# A minibinder against hydroxymyristoyl-ACP dehydratase

A histidine, its polar ring set among glycine, proline and isoleucine residues, marked the site on hydroxymyristoyl-ACP dehydratase from Xanthocytophaga. The site also took in a valine-bearing helix and a stretch of strand.

Target sequence: MLINNLYTILQFEHQEKIEVSAQINVSHPIFKGHFPSMPILPGVCMVQLVKELIEEVHPHQTLLTHAGNIKFLSVINPEINDKVKVTIEIRNSDTNTITFTSSISQDQTIVFKFTGQLQNI

Starting binder: QSLFDLAIELVQLQPENPENLDAEMIKFGIKKLMNYKGDKFDIEEAKRRLKRLRSRADEVPEDKRKIYLEMVEMLEKYVAEAEKMRAQ

All structures and outcomes here were computed rather than measured, so experiments might tell a different story.

## The helical contacts and target His34

The first trial put arginine in place of Gln1, lysine in place of Leu3 and valine in place of Ile26, and ranked far worse than the starting binder. Gln1 had hydrogen-bonded to target Lys51, Leu3 had rested against target Leu2, Cys45 and Gln48, and Ile26 had met target Phe72. The binder shifted to a different pose in which none of the replacements held a lasting contact. A charge at the largely nonpolar seat of Leu3 was a plausible cause, though it was not tested alone.

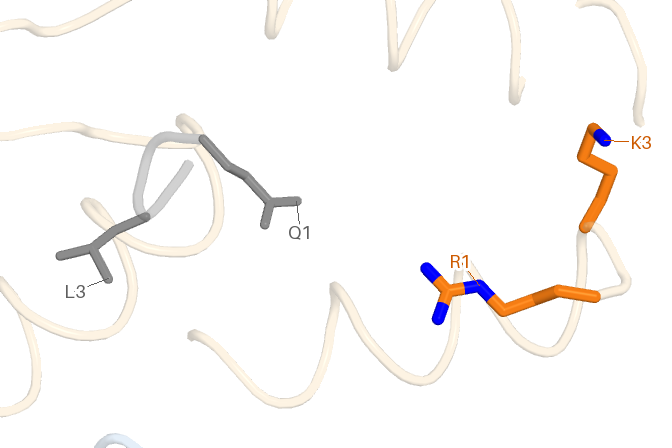
Lysine in place of Leu3 and arginine in place of Gln1, with the old binder laid onto the new pose; old side chains are gray, new ones orange and target residues blue, though none is close enough to appear here. Dashes in these pictures mark polar contacts in a single prediction; a bond that most other predictions lack is treated as absent in the text.

With lysine in place of Glu16, leucine in place of Ile26 and leucine in place of Phe28, the design underperformed badly in silico. The pose changed again. Position 16 moved from the fringe of target His66 to Ile30 and Gly33, position 28 left target Ile40 for Ala67 and Ile70, and position 26 lost target Phe72. The rearrangement could not be pinned on any one change.

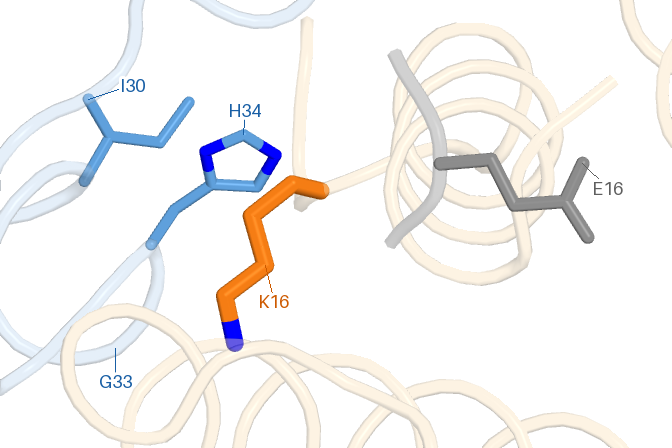
Lysine in place of Glu16 beside target Ile30, Gly33 and His34, with the old binder laid onto the new pose.

Asparagine in place of Lys32 was far inferior by the score. The lysine had lain along target His34, Ile40 and Pro42 while its backbone hydrogen-bonded to the histidine. Asparagine still bonded to His34 but no longer reached the other two. Binder Asn17 also lost its bond to target Ala67, and binder Leu33 its contact with target Val44. Lysine's long hydrocarbon stem probably supplied packing that a short amide could not.

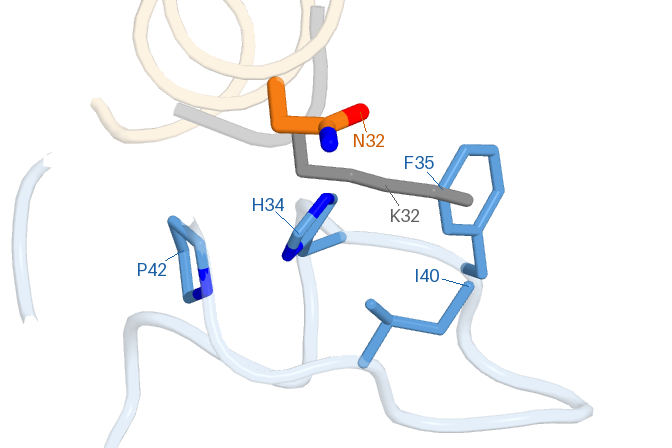
Asparagine in place of Lys32, with target His34, Phe35, Ile40 and Pro42.

## The target's strand and the binder's fourth helix

Threonine in place of Glu9, phenylalanine in place of Leu21 and proline in place of Glu62 together outperformed the start in silico, and became the running best. Thr9, in the first helix, settled against target Leu64, which the glutamate had only grazed. Phe21, in the following loop, kept the leucine's partners, target Ala67 and Ile70, and binder Leu13 gained target Thr65. Position 62, in the fourth helix, stayed clear of the target. The aromatic ring may have covered the nonpolar strand residues more fully, but the credit belonged to the three changes jointly.

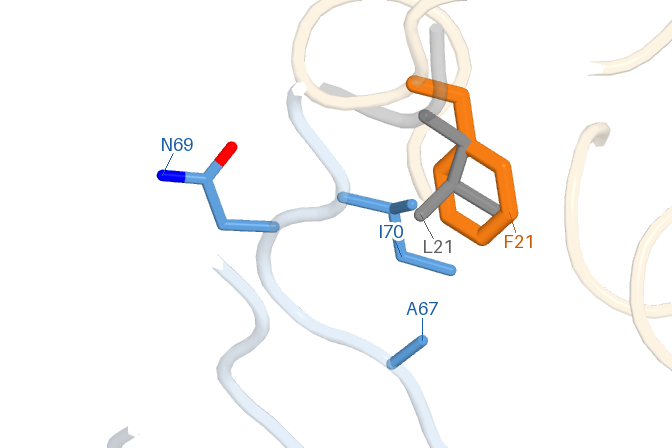
Phenylalanine in place of Leu21, with target Ala67, Asn69 and Ile70.

Aspartate in place of Met25, in the second helix, ranked worse than the running best. It still touched target Phe72, but the binder's loop lost two hydrogen bonds, from Glu19 to target Lys71 and between the backbones of Asp22 and target Ile70. A short, charged side chain beside an aromatic ring may have unsettled the loop's pairing with the strand.

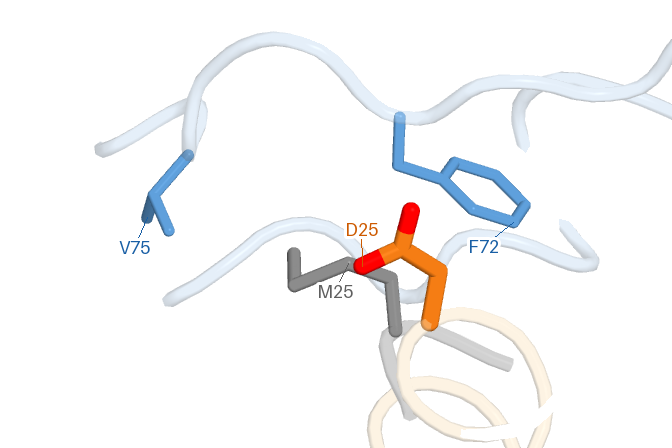
Aspartate in place of Met25, with target Phe72 and Val75.

Phenylalanine in place of Tyr68 left the ranking about the same and was not kept. Neither residue engaged the target from this fourth-helix position, so removing the hydroxyl took nothing from the interface.

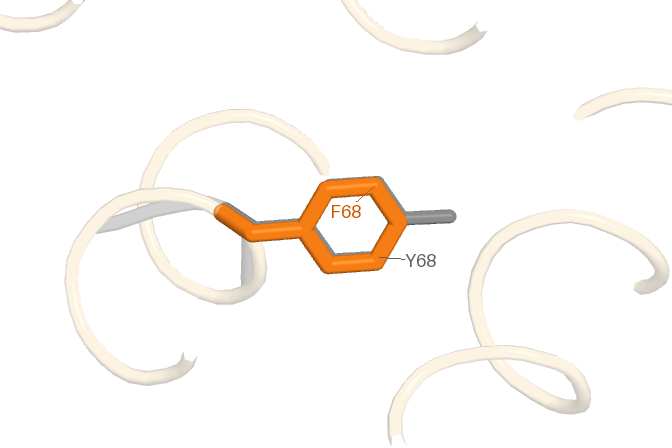
Phenylalanine in place of Tyr68, with no target residue near enough to draw.

## The patch around target Val44 and Val47

A trial combining isoleucine in place of Leu6, methionine in place of Leu13 and phenylalanine in place of Leu33 was inferior by the score. Ile6 kept target Val44 and Val47 but lost Gln48. Met13 traded target Leu64 for Ala67, and Phe33 reached beyond target Val44 to Ile30 and Pro42. Elsewhere, binder Leu10 swapped target Val47 for Ile70, binder Gln1 gained a hydrogen bond and binder Glu19 lost one. The added contacts apparently did not offset the disturbed ones, though no single change could be blamed.

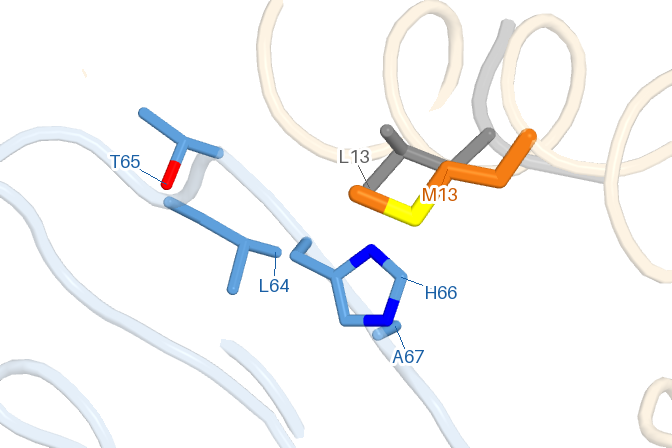
Methionine in place of Leu13, with target Leu64, Thr65, His66 and Ala67.

Phenylalanine in place of Leu6 underperformed by a wide margin in silico. Leucine had fitted against target Val44, Val47 and Gln48. The ring kept the last two and extended to target Lys51, leaving Val44 to binder Leu10. Since both side chains were hydrophobic, the likely problem was shape, with a broad ring fitting poorly between the two helices.

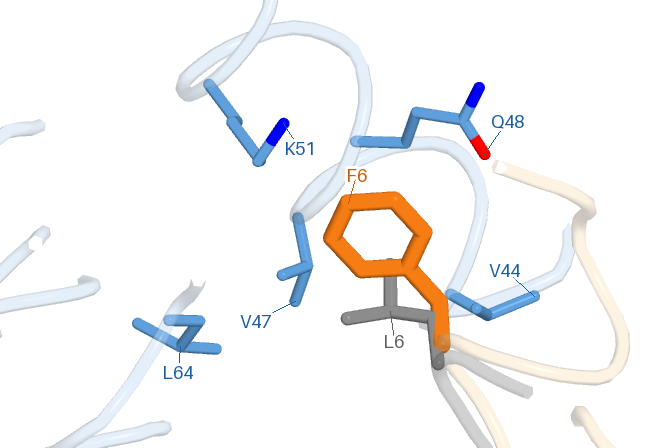
Phenylalanine in place of Leu6, with target Val44, Val47, Gln48 and Lys51.

## The binder's loops and second helix

Glutamate in place of Ala7, asparagine in place of Asp22 and lysine in place of Tyr36 ranked far worse. Ala7 had brushed target Val44, Asp22 had paired with the backbone of target Ile70 and touched Phe72, and Tyr36 had covered target His28, Pro29 and Ile30. The variant could not be placed reliably, so its contacts were unknown. Bringing charges to two largely nonpolar spots was one possible explanation.

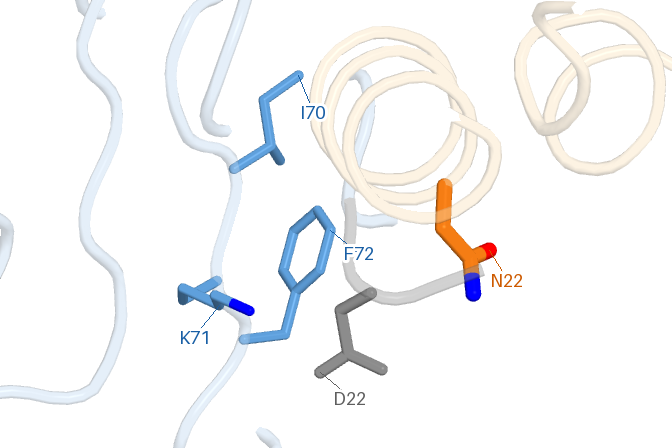
Asparagine in place of Asp22 near target Ile70, Lys71 and Phe72, with the variant laid onto the earlier design's pose.

Tryptophan in place of Met25 came out about level by the score. It preserved the contact with target Phe72, hydrogen-bonded to that residue's backbone and reached target Val75. These additions brought no evident advantage, and methionine stayed.

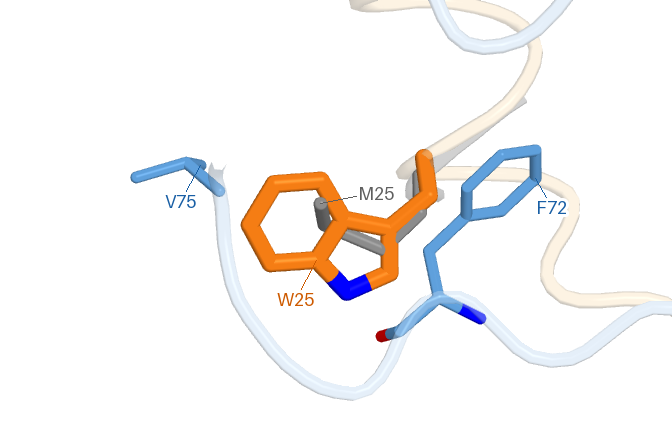
Tryptophan in place of Met25, with target Phe72 and Val75.

The next trial placed lysine in place of Leu13, arginine in place of Lys32 and tryptophan in place of Tyr36, and proved far inferior by the score. Lys13 gave up target Leu64, Thr65 and His66, merely skimming Ala67. Arg32 held target Pro42 but lost His34 and Ile40, while Trp36 kept the tyrosine's partners. The contacts pointed to positions 13 and 32, and suggested that arginine's matching charge did not make it a substitute for lysine.

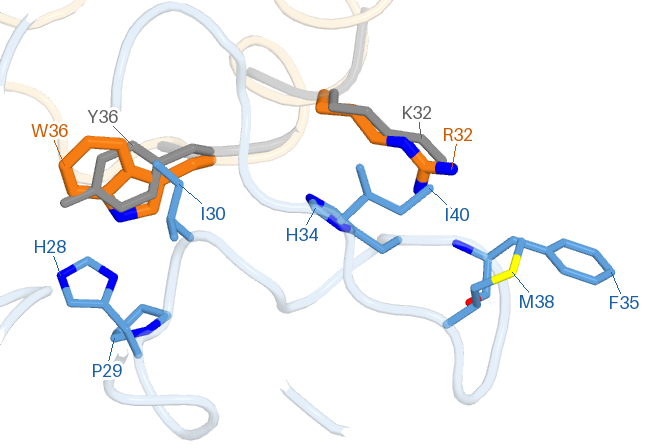
Arginine in place of Lys32 and tryptophan in place of Tyr36, with target residues including His28, Pro29, Ile30, His34 and Ile40.

With serine in place of Asn35, the ranking hardly moved and the running best stood. This loop position still touched target Gly33 but no longer hydrogen-bonded to its backbone, which implied that the bond contributed little.

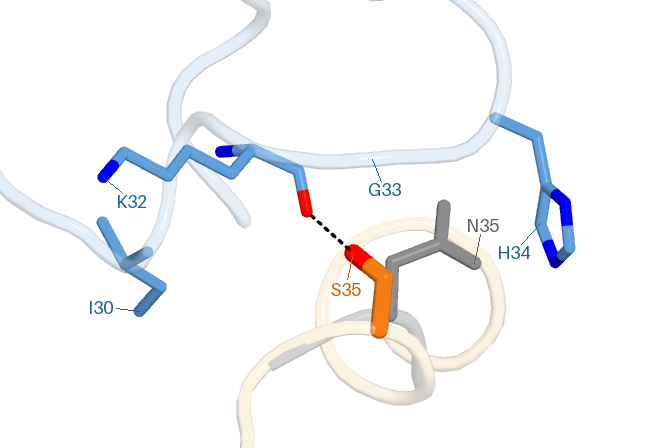
Serine in place of Asn35, with the target's Ile30, Lys32, Gly33 and His34.

## Around target Val44 and His66

Isoleucine in place of Leu10 performed about equally in silico and was not carried forward. From the first helix, leucine had met target Val47, whereas isoleucine also met Val44 and Ile70. Binder Leu6 gained target Leu64, and binder Asn20 gained target Asn69. The contacts did not explain why this wider footprint earned nothing.

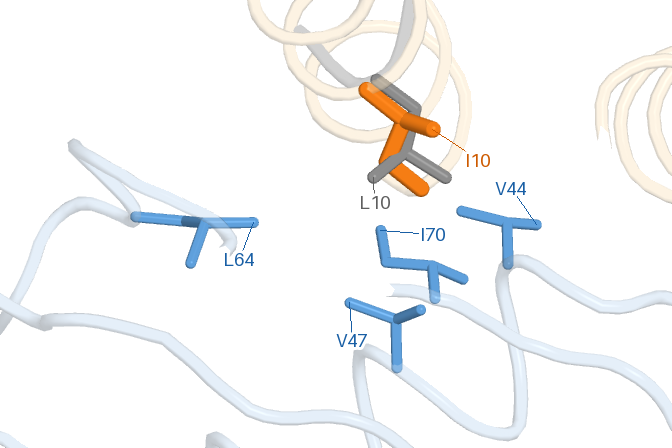
Isoleucine in place of Leu10, with target Val44, Val47, Leu64 and Ile70.

Leucine in place of Glu16 ranked about level and was set aside. At the end of the first helix, glutamate had scarcely reached target His66, and leucine found no stable partner. The new hydrophobic side chain seemed to have nothing to cover.

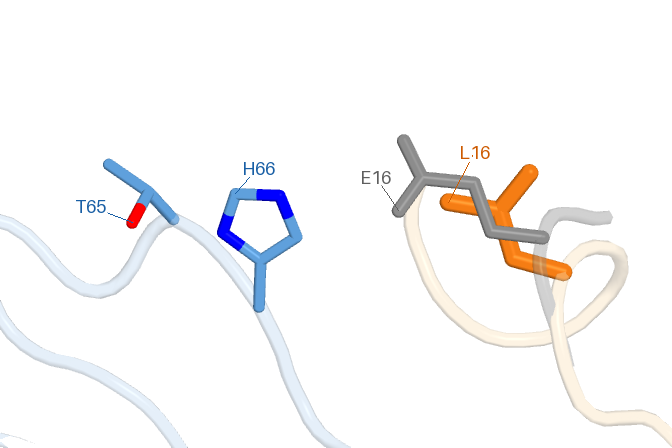
Leucine in place of Glu16, with target Thr65 and His66.

Alanine in place of Leu33 made little difference by the score, so leucine remained. The smaller residue touched target Pro42 instead of Val44, which binder Leu10 picked up, perhaps in compensation. In the binder's loop, Asn17 took over from Asn20 in bonding to target Gly68, and Glu19 lost its bond to target Lys71.

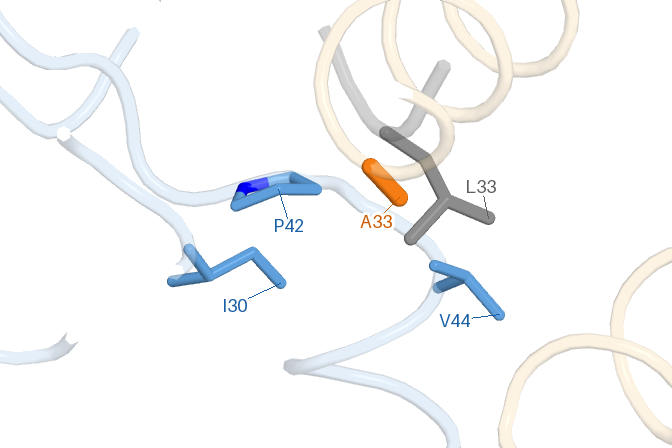
Alanine in place of Leu33, with target Ile30, Pro42 and Val44.

## Target Phe72 and the neighboring helices

Leucine in place of Ile26 ranked better and became the running best. Both side chains, in the second helix, only grazed target Phe72, so the contacts did not explain the gain. Leucine's greater preference for helices may have helped. The same change had been part of the second trial, on an earlier background, showing how a combination could conceal a useful member.

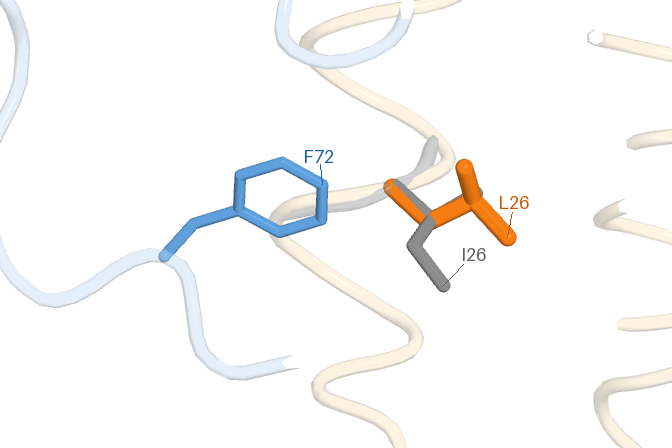
Leucine in place of Ile26, with target Phe72.

Aspartate in place of Met25, asparagine in place of Lys32 and phenylalanine in place of Met34 underperformed the new running best in silico. Asp25 stayed on target Phe72, but the backbone bond between binder Asp22 and target Ile70 disappeared again. Asn32 lost target His34, Ile40 and Pro42 and only brushed Phe35, while binder position 34 remained out of contact. The first two changes had each hurt alone and probably did so here.

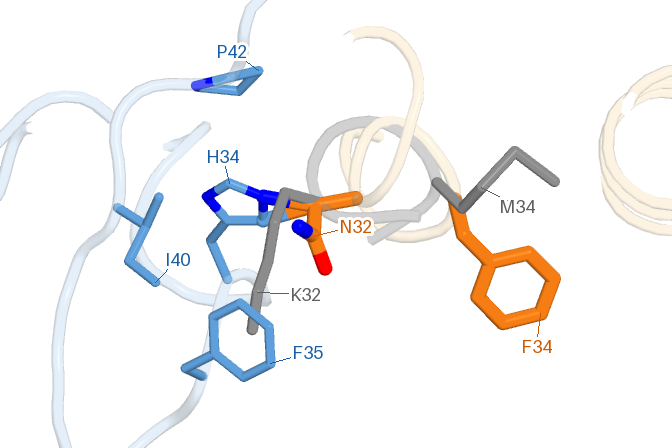
Asparagine in place of Lys32 and phenylalanine in place of Met34, with target His34, Phe35, Ile40 and Pro42.

Glycine in place of Leu6 was inferior by the score. Packing against target Val44, Val47 and Gln48 dwindled to a faint touch on Val44. Binder Lys32 also lost target Pro42, and binder Asn35 its bond to target Gly33. Glycine probably left a gap and may have loosened the first helix.

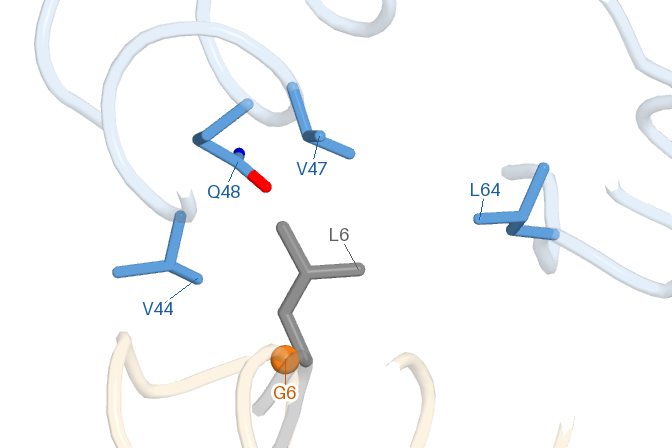
Glycine in place of Leu6, with target Val44, Val47, Gln48 and Leu64.

Glutamine in place of Met25 ranked about the same and was not adopted. It lay against target Phe72 as methionine had, although binder Asn20 lost its bond to target Gly68. With glutamine and tryptophan both tolerated, aspartate's drawback appeared to be its charge or shortness rather than polarity as such.

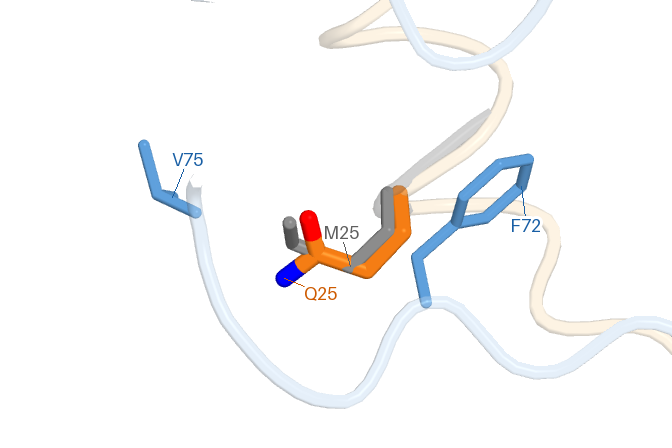
Glutamine in place of Met25, with target Phe72 and Val75.

## The whole interface

The overall best design carried threonine in place of Glu9, phenylalanine in place of Leu21, leucine in place of Ile26 and proline in place of Glu62. It ranked far better than the start, and its interface was predicted with confidence.

Final binder: QSLFDLAITLVQLQPENPENFDAEMLKFGIKKLMNYKGDKFDIEEAKRRLKRLRSRADEVPPDKRKIYLEMVEMLEKYVAEAEKMRAQ

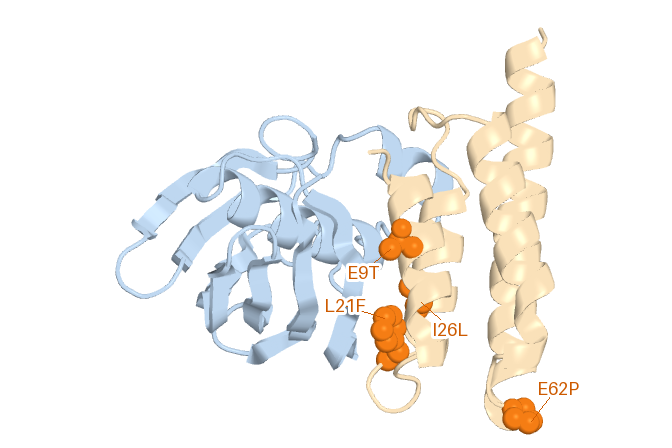
The final complex, with the target pale blue, the binder pale orange and the side chains that differ from the start as orange spheres.

The predictions favored a first helix with a nonpolar face: Leu3, Leu6 and Leu10 against the target's Val44 to Gln48 stretch, and Leu13 against target Leu64 to His66. Position 6 preferred leucine to both a ring and glycine, while position 10 also accepted isoleucine. In the adjoining loop, they favored backbone pairing of Asn20 and Asp22 with target Ile70, around a hydrophobic residue at position 21, where phenylalanine arrived alongside Thr9 and Pro62.

In and after the second helix, the predictions favored a longer, uncharged side chain at position 25 beside target Phe72, leucine at 26, and lysine at 32 spanning target His34, Ile40 and Pro42. The best design also retained Phe28 on target Ile40 and Tyr36 on target His28 to Ile30, though neither ring was tested alone. The changes to avoid were aspartate at 25, asparagine at 32, a much larger or smaller residue at 6 and, on the weaker evidence of combined changes, new charges on the binder's nonpolar contact surface.